The target was a TetR family transcriptional regulator from Prolixibacter.

Target sequence: MYTERQLEIIHTGIKLIAEKGLQGLTIKNLSNAIGISEPAIYRHYKNKKEILVNIIDFFSKSTELKITEIAKSDSPSFDKLRLAFEFQFSRLQKNPALISVISSEEIYHGEDYLKEKIRDITLLVAGQLEAIVKEGQAKNEIRDDLPSSQITIIIMGAMRMMMMKWQLFDQKINLVEEGVKILENVLMLISKKEC

Starting nanobody, numbered sequentially along the chain: QVQLQESGGGTVQPGGSLKLSCSAAPEIAFILDTMGWFRQAPGQEREFVAGIDIFSGRTYYADSVKGRFTISRDNAMNAVYLQMNSVKAEDTAVYYCAALVLPGDVYDEENYNYWGQGTQVTVSS

The two are predicted to dock like this:
């Protein structure tokens, strides 16, 4: 369970990244934005890297729990996939700074533990989505002549390309609407209708 | 700082209707998973009334209000609404807006991270 202070640091940290970029996330800027002393921040986090890890951990846990909830529901497999994508796209659209955190070169070039965190959530999401795909294949909703792992990569690739397009157009595309449109076409292609 | 703000409380006759609103401050809105309503009558423990998953729109109701109350959301306004119909004397309480940031048991008040200050609803002739 996150404390009120931890949540305050998380949402303020994301706001700073949105306003000033990743370099704007500093103990000093957090202290000023929250209105507490730098030593009070240091009691929770030693440096910017720890704050980034906590932001990533929060959204990783949120994603894990949400997709697990969706996967356990009685909904058809396609509805589960729509809800999972709607959830992720809605969060990114409401807080574009999140894509800066997970896609930044600072994460990929300099910090092995941040890279491991991003890899771990990617593998977790892939596994959860693949479970939904396997269920859809067993229910004759999704084609079963292709491996579930390959269908999952195709779905995730479409999602990733949509996020990249959204960034390239200065985040002015309606990510939720356009992302769901792309997903619907992917779902049509993998459907167990007329193979 | 006020993170959740309720409005719409007041006096209503038995059998009447009332609509409560709750808005989330923009700075917390993007980390919320579920918003909902609890109520506390004098001398009683706070109890769950209704909740809504912000992204899926799935709704949850206490048995005592099913069929009479409807929860809805407006994600553009970062708001949820509680439409109270066919109100009864036992609906008299302070109604608290609440929000949780991670998926969990929506009926357990200990899972909620943010609370409003409450709005009084009084059902009287």
């Amino acid at each position: 369970m996150y404390t009120e202070r931890q949540l305050e640091i998380i949402h303020t940290g994301i706001k700073l990244i949105a306003e000033k970029g990743l370099q704007g996330l500093t103990i000093k800027n957090l202290s000023n934005a929250i209105g507490i002393s730098e030593p009070a921040i240091y009691r929770h986090y030693k440096n910017k890297k720890e704050i980034l890890v906590n932001i990533i951990d929060f959204f990783s846990k949120s994603t894990e729990l949400k997709i697990t909830e969706i996967a356990k529901s009685d909904s058809p497999s396609f509805d589960k996939l729509r809800l999972a994508f709607e959830f992720q796209f809605s969060r990114l659209q409401k807080n574009p700074a999140l894509i800066s955190v997970i896609s930044s070169e600072e994460i990929y070039h300099g910090e092995d533990y941040l890279k491991e965190k991003i890899r771990d959530i990617t593998l977790l999401v892939a596994g959860q989505l693949e479970a939904i795909v396997k269920e859809g294949q067993a229910k004759n909703e999704i084609r079963d002549d292709l491996p579930s792992s390959q269908i999952t990569i195709i779905i995730m690739g479409a999602m990733r390309m949509m996020m990249m397009k959204w960034q390239l157009f200065d985040q002015k595309i309606n990510l939720v609407e356009e992302g769901v449109k792309i997903l619907e076409n992917v779902l049509m292609l993998i459907s167990k209708k007329e193979c | 700082q006020v993170q959740l703000q309720e409005s719409g409380g007041g006096t209503v006759q038995p059998g009447g209707s009332l609509k409560l609103s709750c808005s989330a401050a923009p700075e917390i809105a993007f980390i919320l998973d579920t918003m909902g309503w609890f109520r506390q009558a004098p001398g009683q423990e706070r109890e769950f009334v209704a909740g809504i998953d912000i992204f899926s729109g799935r709704t949850y109701y206490a048995d005592s209000v099913k069929g009479r109350f409807t929860i809805s959301r407006d994600n553009a306004m970062n708001a949820v609404y509680l439409q109270m119909n066919s109100v009864k004397a036992e609906d008299t309480a302070v109604y608290y807006c609440a929000a949780l940031v991670l998926p969990g048991d929506v009926y357990d008040e200990e899972n909620y991270n943010y609370w409003g200050q409450g709005t009084q609803v009084t059902v009287s002739s």

All structures and binding effects described here were computed, not measured.

The first design swapped the binder's aspartate 53 to glutamine, leucine 102 to glutamine and glutamate 110 to tryptophan. It was strongly disfavored by the calculation, which found no reliable pose. Asp53 in CDR2 had formed a salt bridge with the target's Lys66, while Leu102 in CDR3 had rested against the target's Tyr2, Phe58, Lys61, Ser62 and Leu65. Glu110 had only grazed target Met1. Losing the charge or the hydrophobic packing could have been costly, but the three swaps could not be separated.

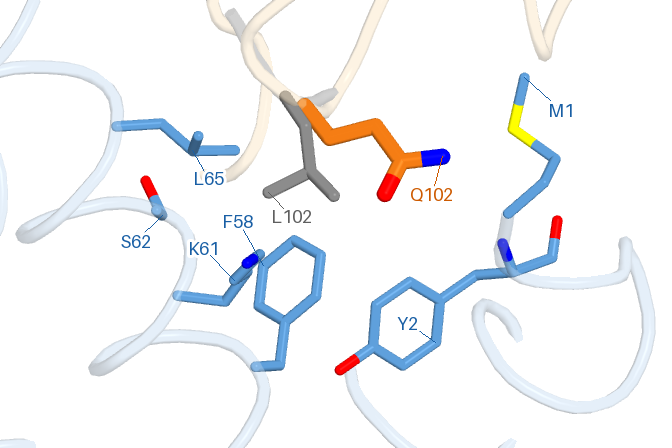
Leucine 102 to glutamine, laid onto the earlier pose near target Tyr2, Phe58 and Leu65, with the old side chain gray, the new one orange and target residues blue. These views use one predicted model apiece and draw its polar contacts as dashes; the text counts only contacts that most of the models share.

Swapping proline 103 to leucine, also in CDR3, was predicted to be severely damaging. The proline had packed against the target's helical Leu65 and Lys66, and the variant could not be placed with confidence. Leucine is hydrophobic too, so proline's compact shape or its restraint of the loop backbone probably mattered.

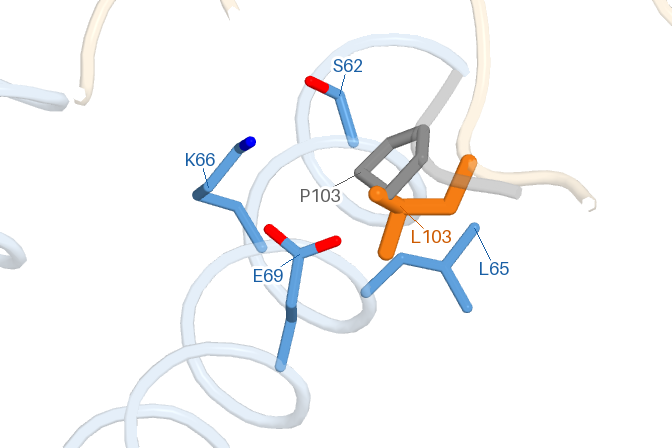
Proline 103 to leucine, laid onto the earlier pose beside target Leu65 and Lys66.

The next design swapped threonine 34 to lysine and came out ahead in the prediction. This CDR1 threonine had made no consistent contact, whereas the longer, positive lysine formed a salt bridge with the target's Glu69. The binder's Asn113 also gained a hydrogen bond to the backbone of target Tyr2. These gains apparently outweighed the like charges now lying close together, binder Lys34 with target Lys66 and binder Asp33 with target Glu69. This became the working design.

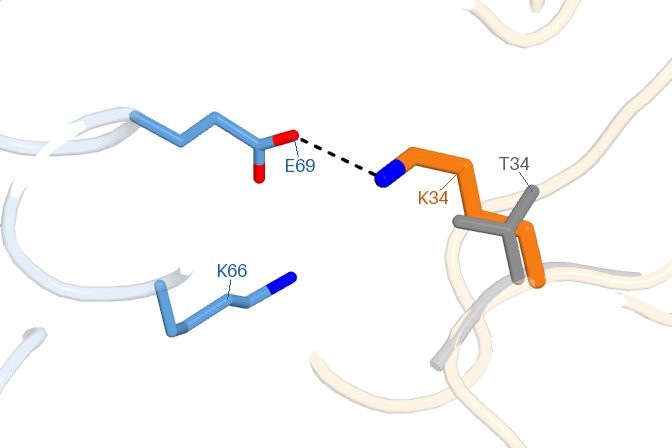
Threonine 34 to lysine, with target Lys66 and Glu69.

With aspartate 33 swapped to methionine, the binder underperformed the working design in silico. Methionine packed against the target's Phe87 and removed a negative charge near Glu69, but gave up the salt bridge to Lys66. The binder's Phe55 also shifted its contacts from target Leu83 and Glu86 toward Lys66. The charge pair seemed to be worth more than the new hydrophobic contact, and Asp33 stayed.

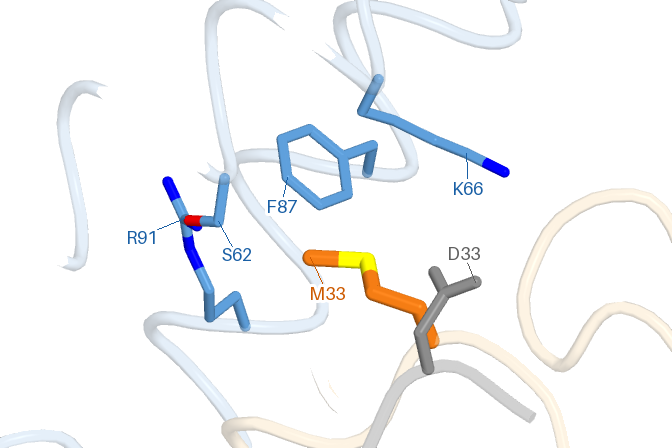
Aspartate 33 to methionine, with target Lys66, Phe87 and Arg91.

Three CDR3 swaps came together: valine 101 to serine, leucine 102 to tyrosine and proline 103 to alanine. The design fell far behind in the prediction and had no dependable pose. The original residues had formed a hydrophobic strip, running from Val101 on the target's Leu7 and Phe58 to Pro103 on its Leu65 and Lys66. Changing the strip's polarity, bulk and stiffness at once plausibly spoiled the fit, though no single swap could be blamed.

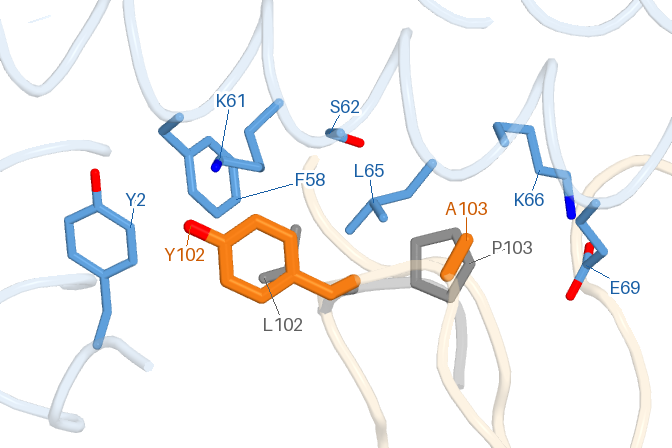
Leucine 102 to tyrosine and proline 103 to alanine, with target Tyr2, Phe58, Leu65 and Lys66.

Swapping isoleucine 28 to valine in CDR1 was predicted to be neutral. Isoleucine had packed against the target's His11, and the shorter valine only brushed it. That contact evidently contributed little so long as the residue remained branched and hydrophobic. The working design kept Ile28.

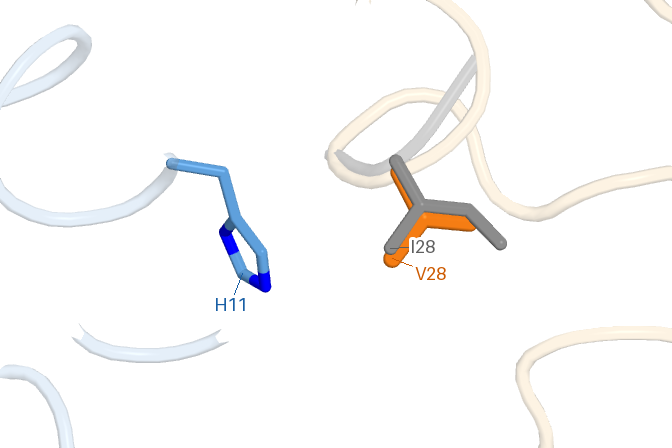
Isoleucine 28 to valine, beside target His11.

The calculation heavily disfavored a design that swapped proline 103 to arginine. As with leucine, no trustworthy pose replaced the one in which proline met the target's Leu65 and Lys66. A positive charge beside Lys66 may have added to the trouble, but both replacements were larger than proline and lacked its ring, which suggested a shared cause.

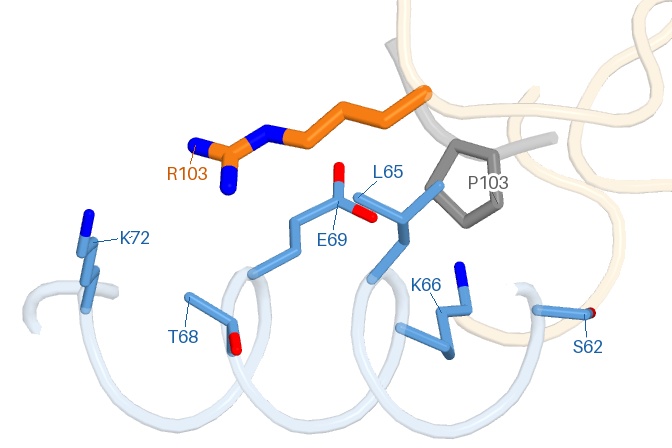
Proline 103 to arginine, with target Leu65, Lys66, Glu69 and Lys72.

Swapping phenylalanine 55 to arginine was predicted to be highly deleterious. The CDR2 ring had lain against the target's Leu83, Glu86, Phe87 and Ser90, and the variant yielded no convincing complex. Despite the nearby glutamate, this partly hydrophobic helical surface appeared to suit an aromatic ring better than a flexible, charged chain.

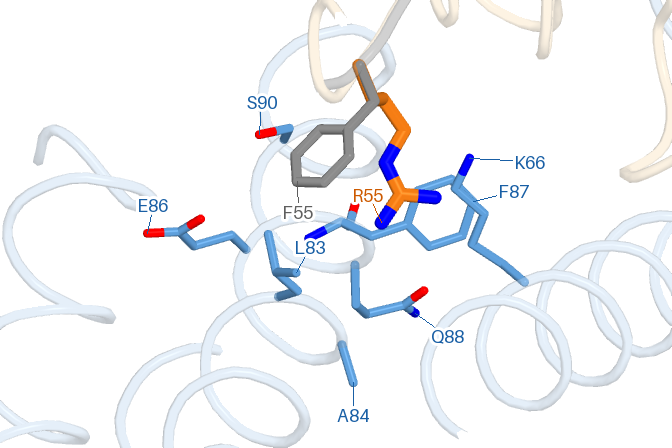
Phenylalanine 55 to arginine, laid onto the earlier pose near target Leu83, Glu86, Phe87 and Ser90.

A design that swapped glycine 104 to aspartate was predicted to be tolerated, ranking about level with the working design. The glycine had made glancing contact with the target's Glu69, and the aspartate did little more with its Leu65. This CDR3 position seemed peripheral, and the swap was not carried forward.

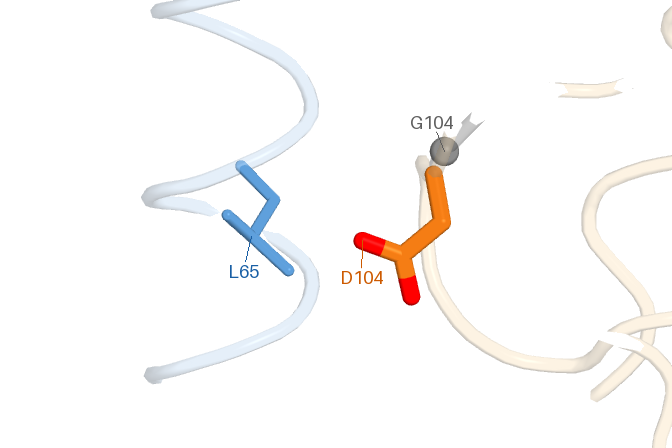
Glycine 104 to aspartate, beside target Leu65.

When glutamate 27 was swapped to glycine, the design underperformed by a wide margin in silico. The contacts did not explain this: the glutamate had only skimmed the target's His11, and the glycine formed a backbone hydrogen bond to it. Glycine may have made CDR1 too flexible, but that remained conjecture.

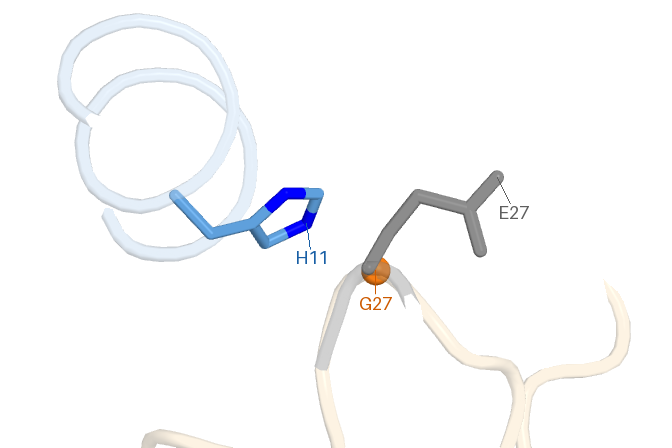
Glutamate 27 to glycine, beside target His11.

Another design swapped aspartate 53 to glycine, phenylalanine 55 to tryptophan and tyrosine 114 to phenylalanine. It came out far behind in the prediction, with its placement uncertain. The swaps removed a salt-bridge partner for the target's Lys66, enlarged the ring that had sat on its Phe87, and took the hydroxyl from a residue packed against its Leu7. Their individual effects were unknown, so the result did not rule out other aromatics at binder position 55.

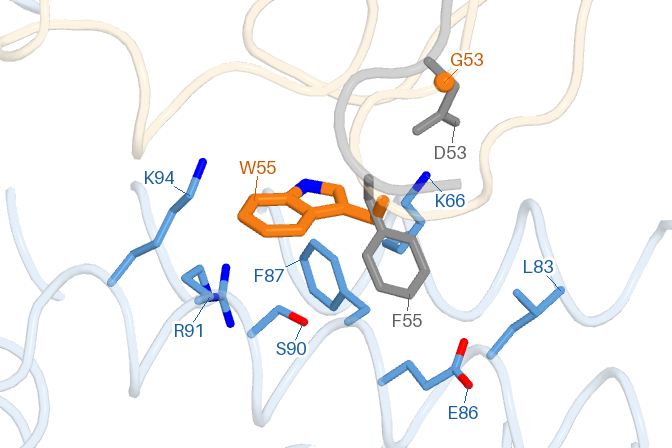
Phenylalanine 55 to tryptophan and aspartate 53 to glycine, with target Lys66, Phe87 and Ser90.

Swapping threonine in for phenylalanine, as phenylalanine 30 to threonine, was favored by the calculation. The CDR1 phenylalanine had packed against the target's His11, Ile14 and Asn95. Threonine instead hydrogen-bonded to Asn95, a loop residue, through both its backbone and its side chain. A small polar residue seemed a better match for that amide, even though the ring's packing was lost, as was the bond from binder Asn113 to target Tyr2. The working design now carried Lys34 and Thr30.

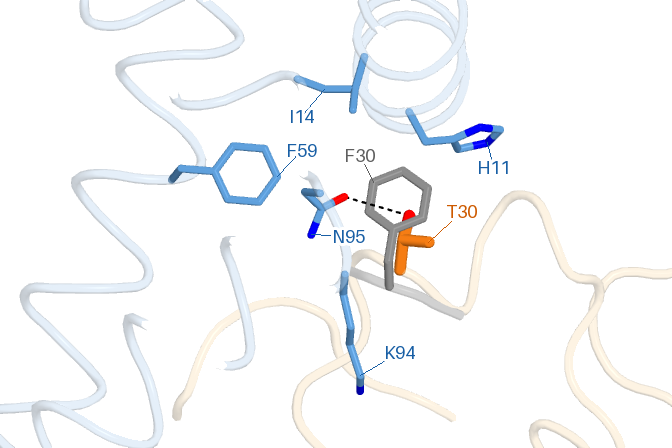
Phenylalanine 30 to threonine, with target His11, Ile14 and Asn95.

Together, the swaps of aspartate 33 to alanine, leucine 102 to glutamate and glycine 104 to proline were predicted to be very damaging. No credible pose emerged. Alanine could not keep the salt bridge to the target's Lys66, glutamate put a charge where leucine had met its Phe58 and Leu65, and proline restricted a formerly flexible point in CDR3. Any of these could have contributed.

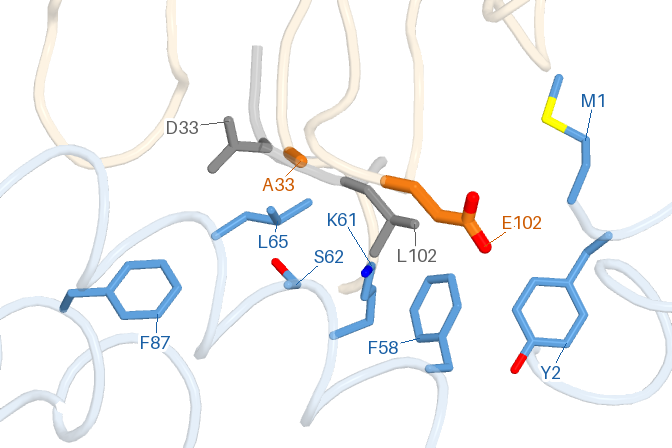
Leucine 102 to glutamate and aspartate 33 to alanine, with target Phe58, Leu65 and Phe87.

The design that swapped isoleucine 28 to serine came out behind in the prediction. Both residues made only light contact with the target's His11, but the binder's Ile31 lost its packing on target Leu7 and His11. A new contact between binder Tyr114 and target Glu4 did not compensate. Since valine had been tolerated, a hydrophobic residue at position 28 probably helped hold CDR1, and with it Ile31, in place.

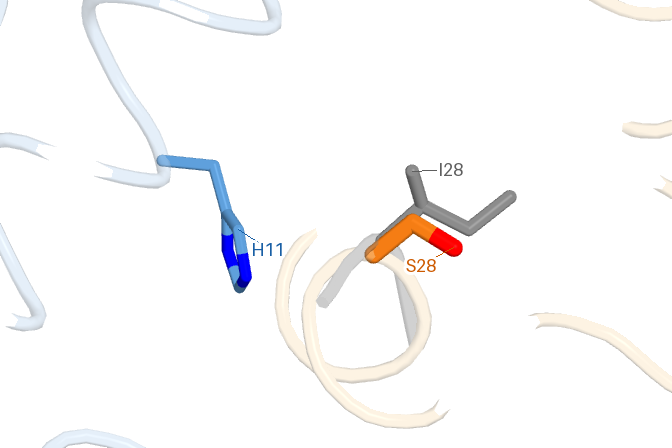
Isoleucine 28 to serine, beside target His11.

Swapping isoleucine 31 to valine, lysine 34 to histidine and tyrosine 114 to lysine was strongly disfavored by the calculation, leaving the pose unresolved. Ile31 had packed against the target's Leu7, His11 and Phe58, Tyr114 had also covered Leu7, and Lys34 had paired with its Glu69. The combination likely thinned the hydrophobic cover around Leu7 and weakened the charge pair, in unknown proportions.

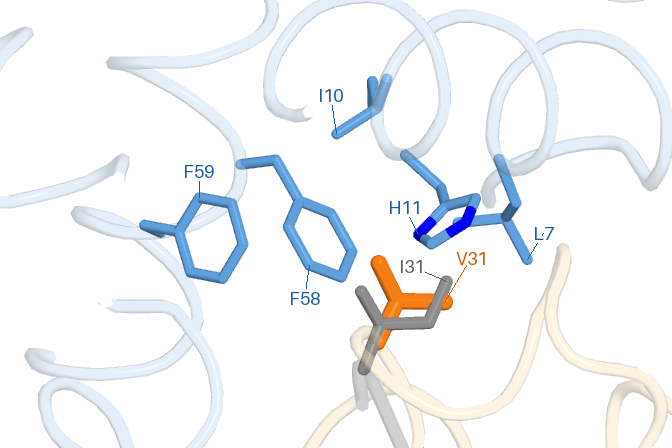
Isoleucine 31 to valine, with target Leu7, His11, Phe58 and Phe59.

On its own, the swap of leucine 102 to arginine was predicted to be sharply deleterious. Arginine still reached the target's Tyr2, Lys61 and Leu65 but lost Phe58 and Ser62, and the binder's Phe55 lost contact with target Leu83. The site appeared to need a compact hydrophobic side chain against Phe58, consistent with the poor predictions for the combinations containing glutamine, tyrosine or glutamate there.

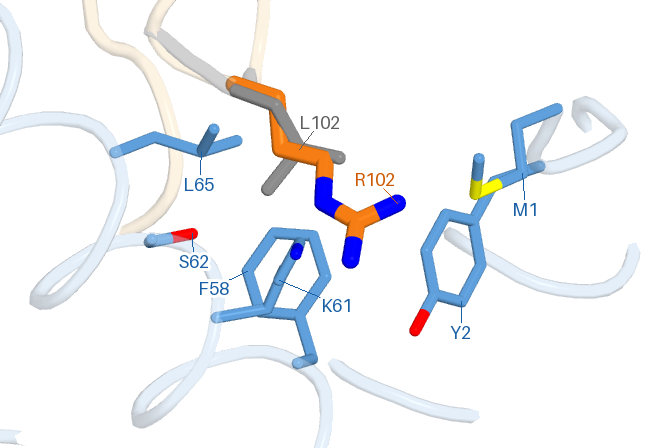
Leucine 102 to arginine, with target Tyr2, Phe58, Lys61, Ser62 and Leu65.

A design that swapped isoleucine 54 to leucine, phenylalanine 55 to tyrosine and tyrosine 107 to arginine outperformed the working design in silico. Tyr55 kept the ring's contacts with the target's Phe87 and Ser90, and exchanged Leu83 and Glu86 for Lys66 and Arg91. A ring with a polar tip plausibly suited those long basic side chains. Ile54 had just brushed target Lys94, while Leu54 and either residue at 107 made no lasting contact. The visible change thus centered on Tyr55, but it was never tested alone. All three swaps entered the working design.

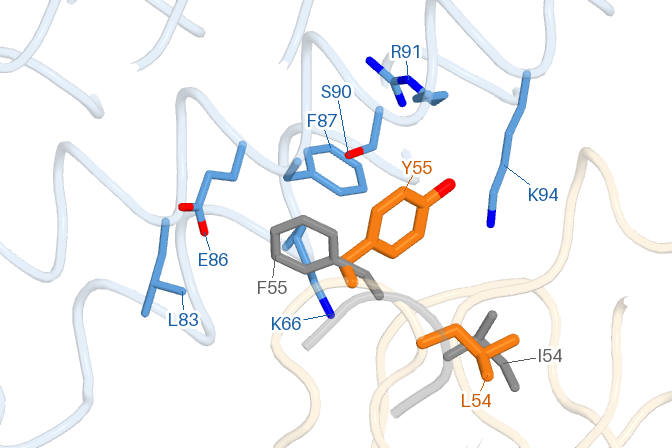
Phenylalanine 55 to tyrosine and isoleucine 54 to leucine, with target Lys66, Phe87, Ser90 and Arg91.

Swapping proline 103 to threonine was disfavored by the calculation, though less severely than leucine or arginine had been. Threonine kept the packing on the target's Leu65 and Lys66, lost Ser62, and added packing and a hydrogen bond with Glu69. Its smaller size may have preserved the pose, but the new bond apparently could not make up for proline's shape and rigidity. Pro103 was retained.

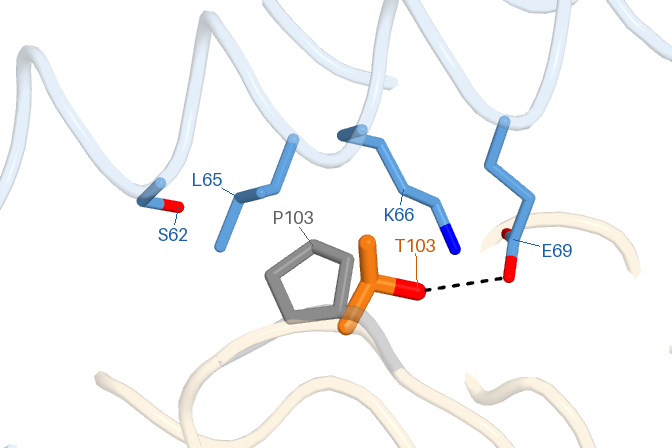
Proline 103 to threonine, with target Ser62, Leu65, Lys66 and Glu69.

The best design overall therefore carried Thr30, Lys34, Leu54, Tyr55 and Arg107. It came out far ahead of the starting nanobody in the prediction, with a confidently modelled interface.

Final sequence: QVQLQESGGGTVQPGGSLKLSCSAAPEIATILDKMGWFRQAPGQEREFVAGIDLYSGRTYYADSVKGRFTISRDNAMNAVYLQMNSVKAEDTAVYYCAALVLPGDVRDEENYNYWGQGTQVTVSS

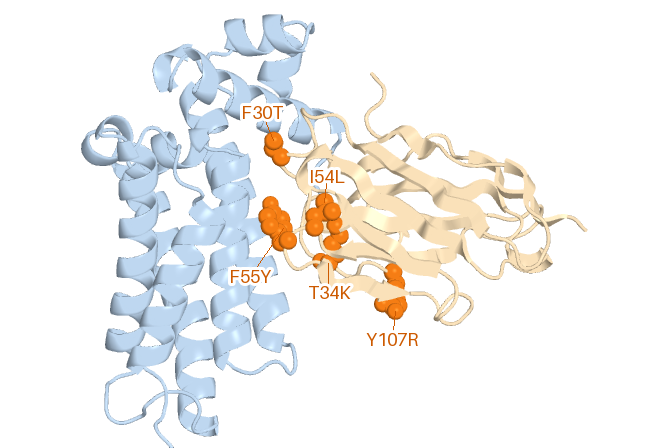
The final complex, with the target pale blue, the binder pale orange and the side chains that differ from the start as orange spheres.

For this target, the predictions favored hydrophobic cover of the helical surface around its Leu7, Phe58 and Leu65. The binder supplied this through Ile31, Val101, Leu102 and Pro103, with Asn113 and Tyr114 also against target Leu7. Single swaps supported leucine at 102 and proline at 103, whereas Ile31, Val101 and Tyr114 were changed only in combinations.

Beside that patch, the predictions favored complementary charges, with binder Asp33 and Asp53 facing target Lys66 and binder Lys34 facing target Glu69, even with like charges nearby. They also favored an aromatic at binder position 55 against target Phe87 and Ser90, tyrosine in the best design, and a small hydrogen-bonding residue at binder position 30 beside target Asn95.

The swaps to avoid, by the same predictions, were arginine at binder position 55 or 102, replacement of Pro103 and loss of the Asp33 charge. Light contact did not make a position safe to change: binder position 104 accepted aspartate, but position 28 appeared to need a branched hydrophobic residue, and glycine at 27 was strongly disfavored.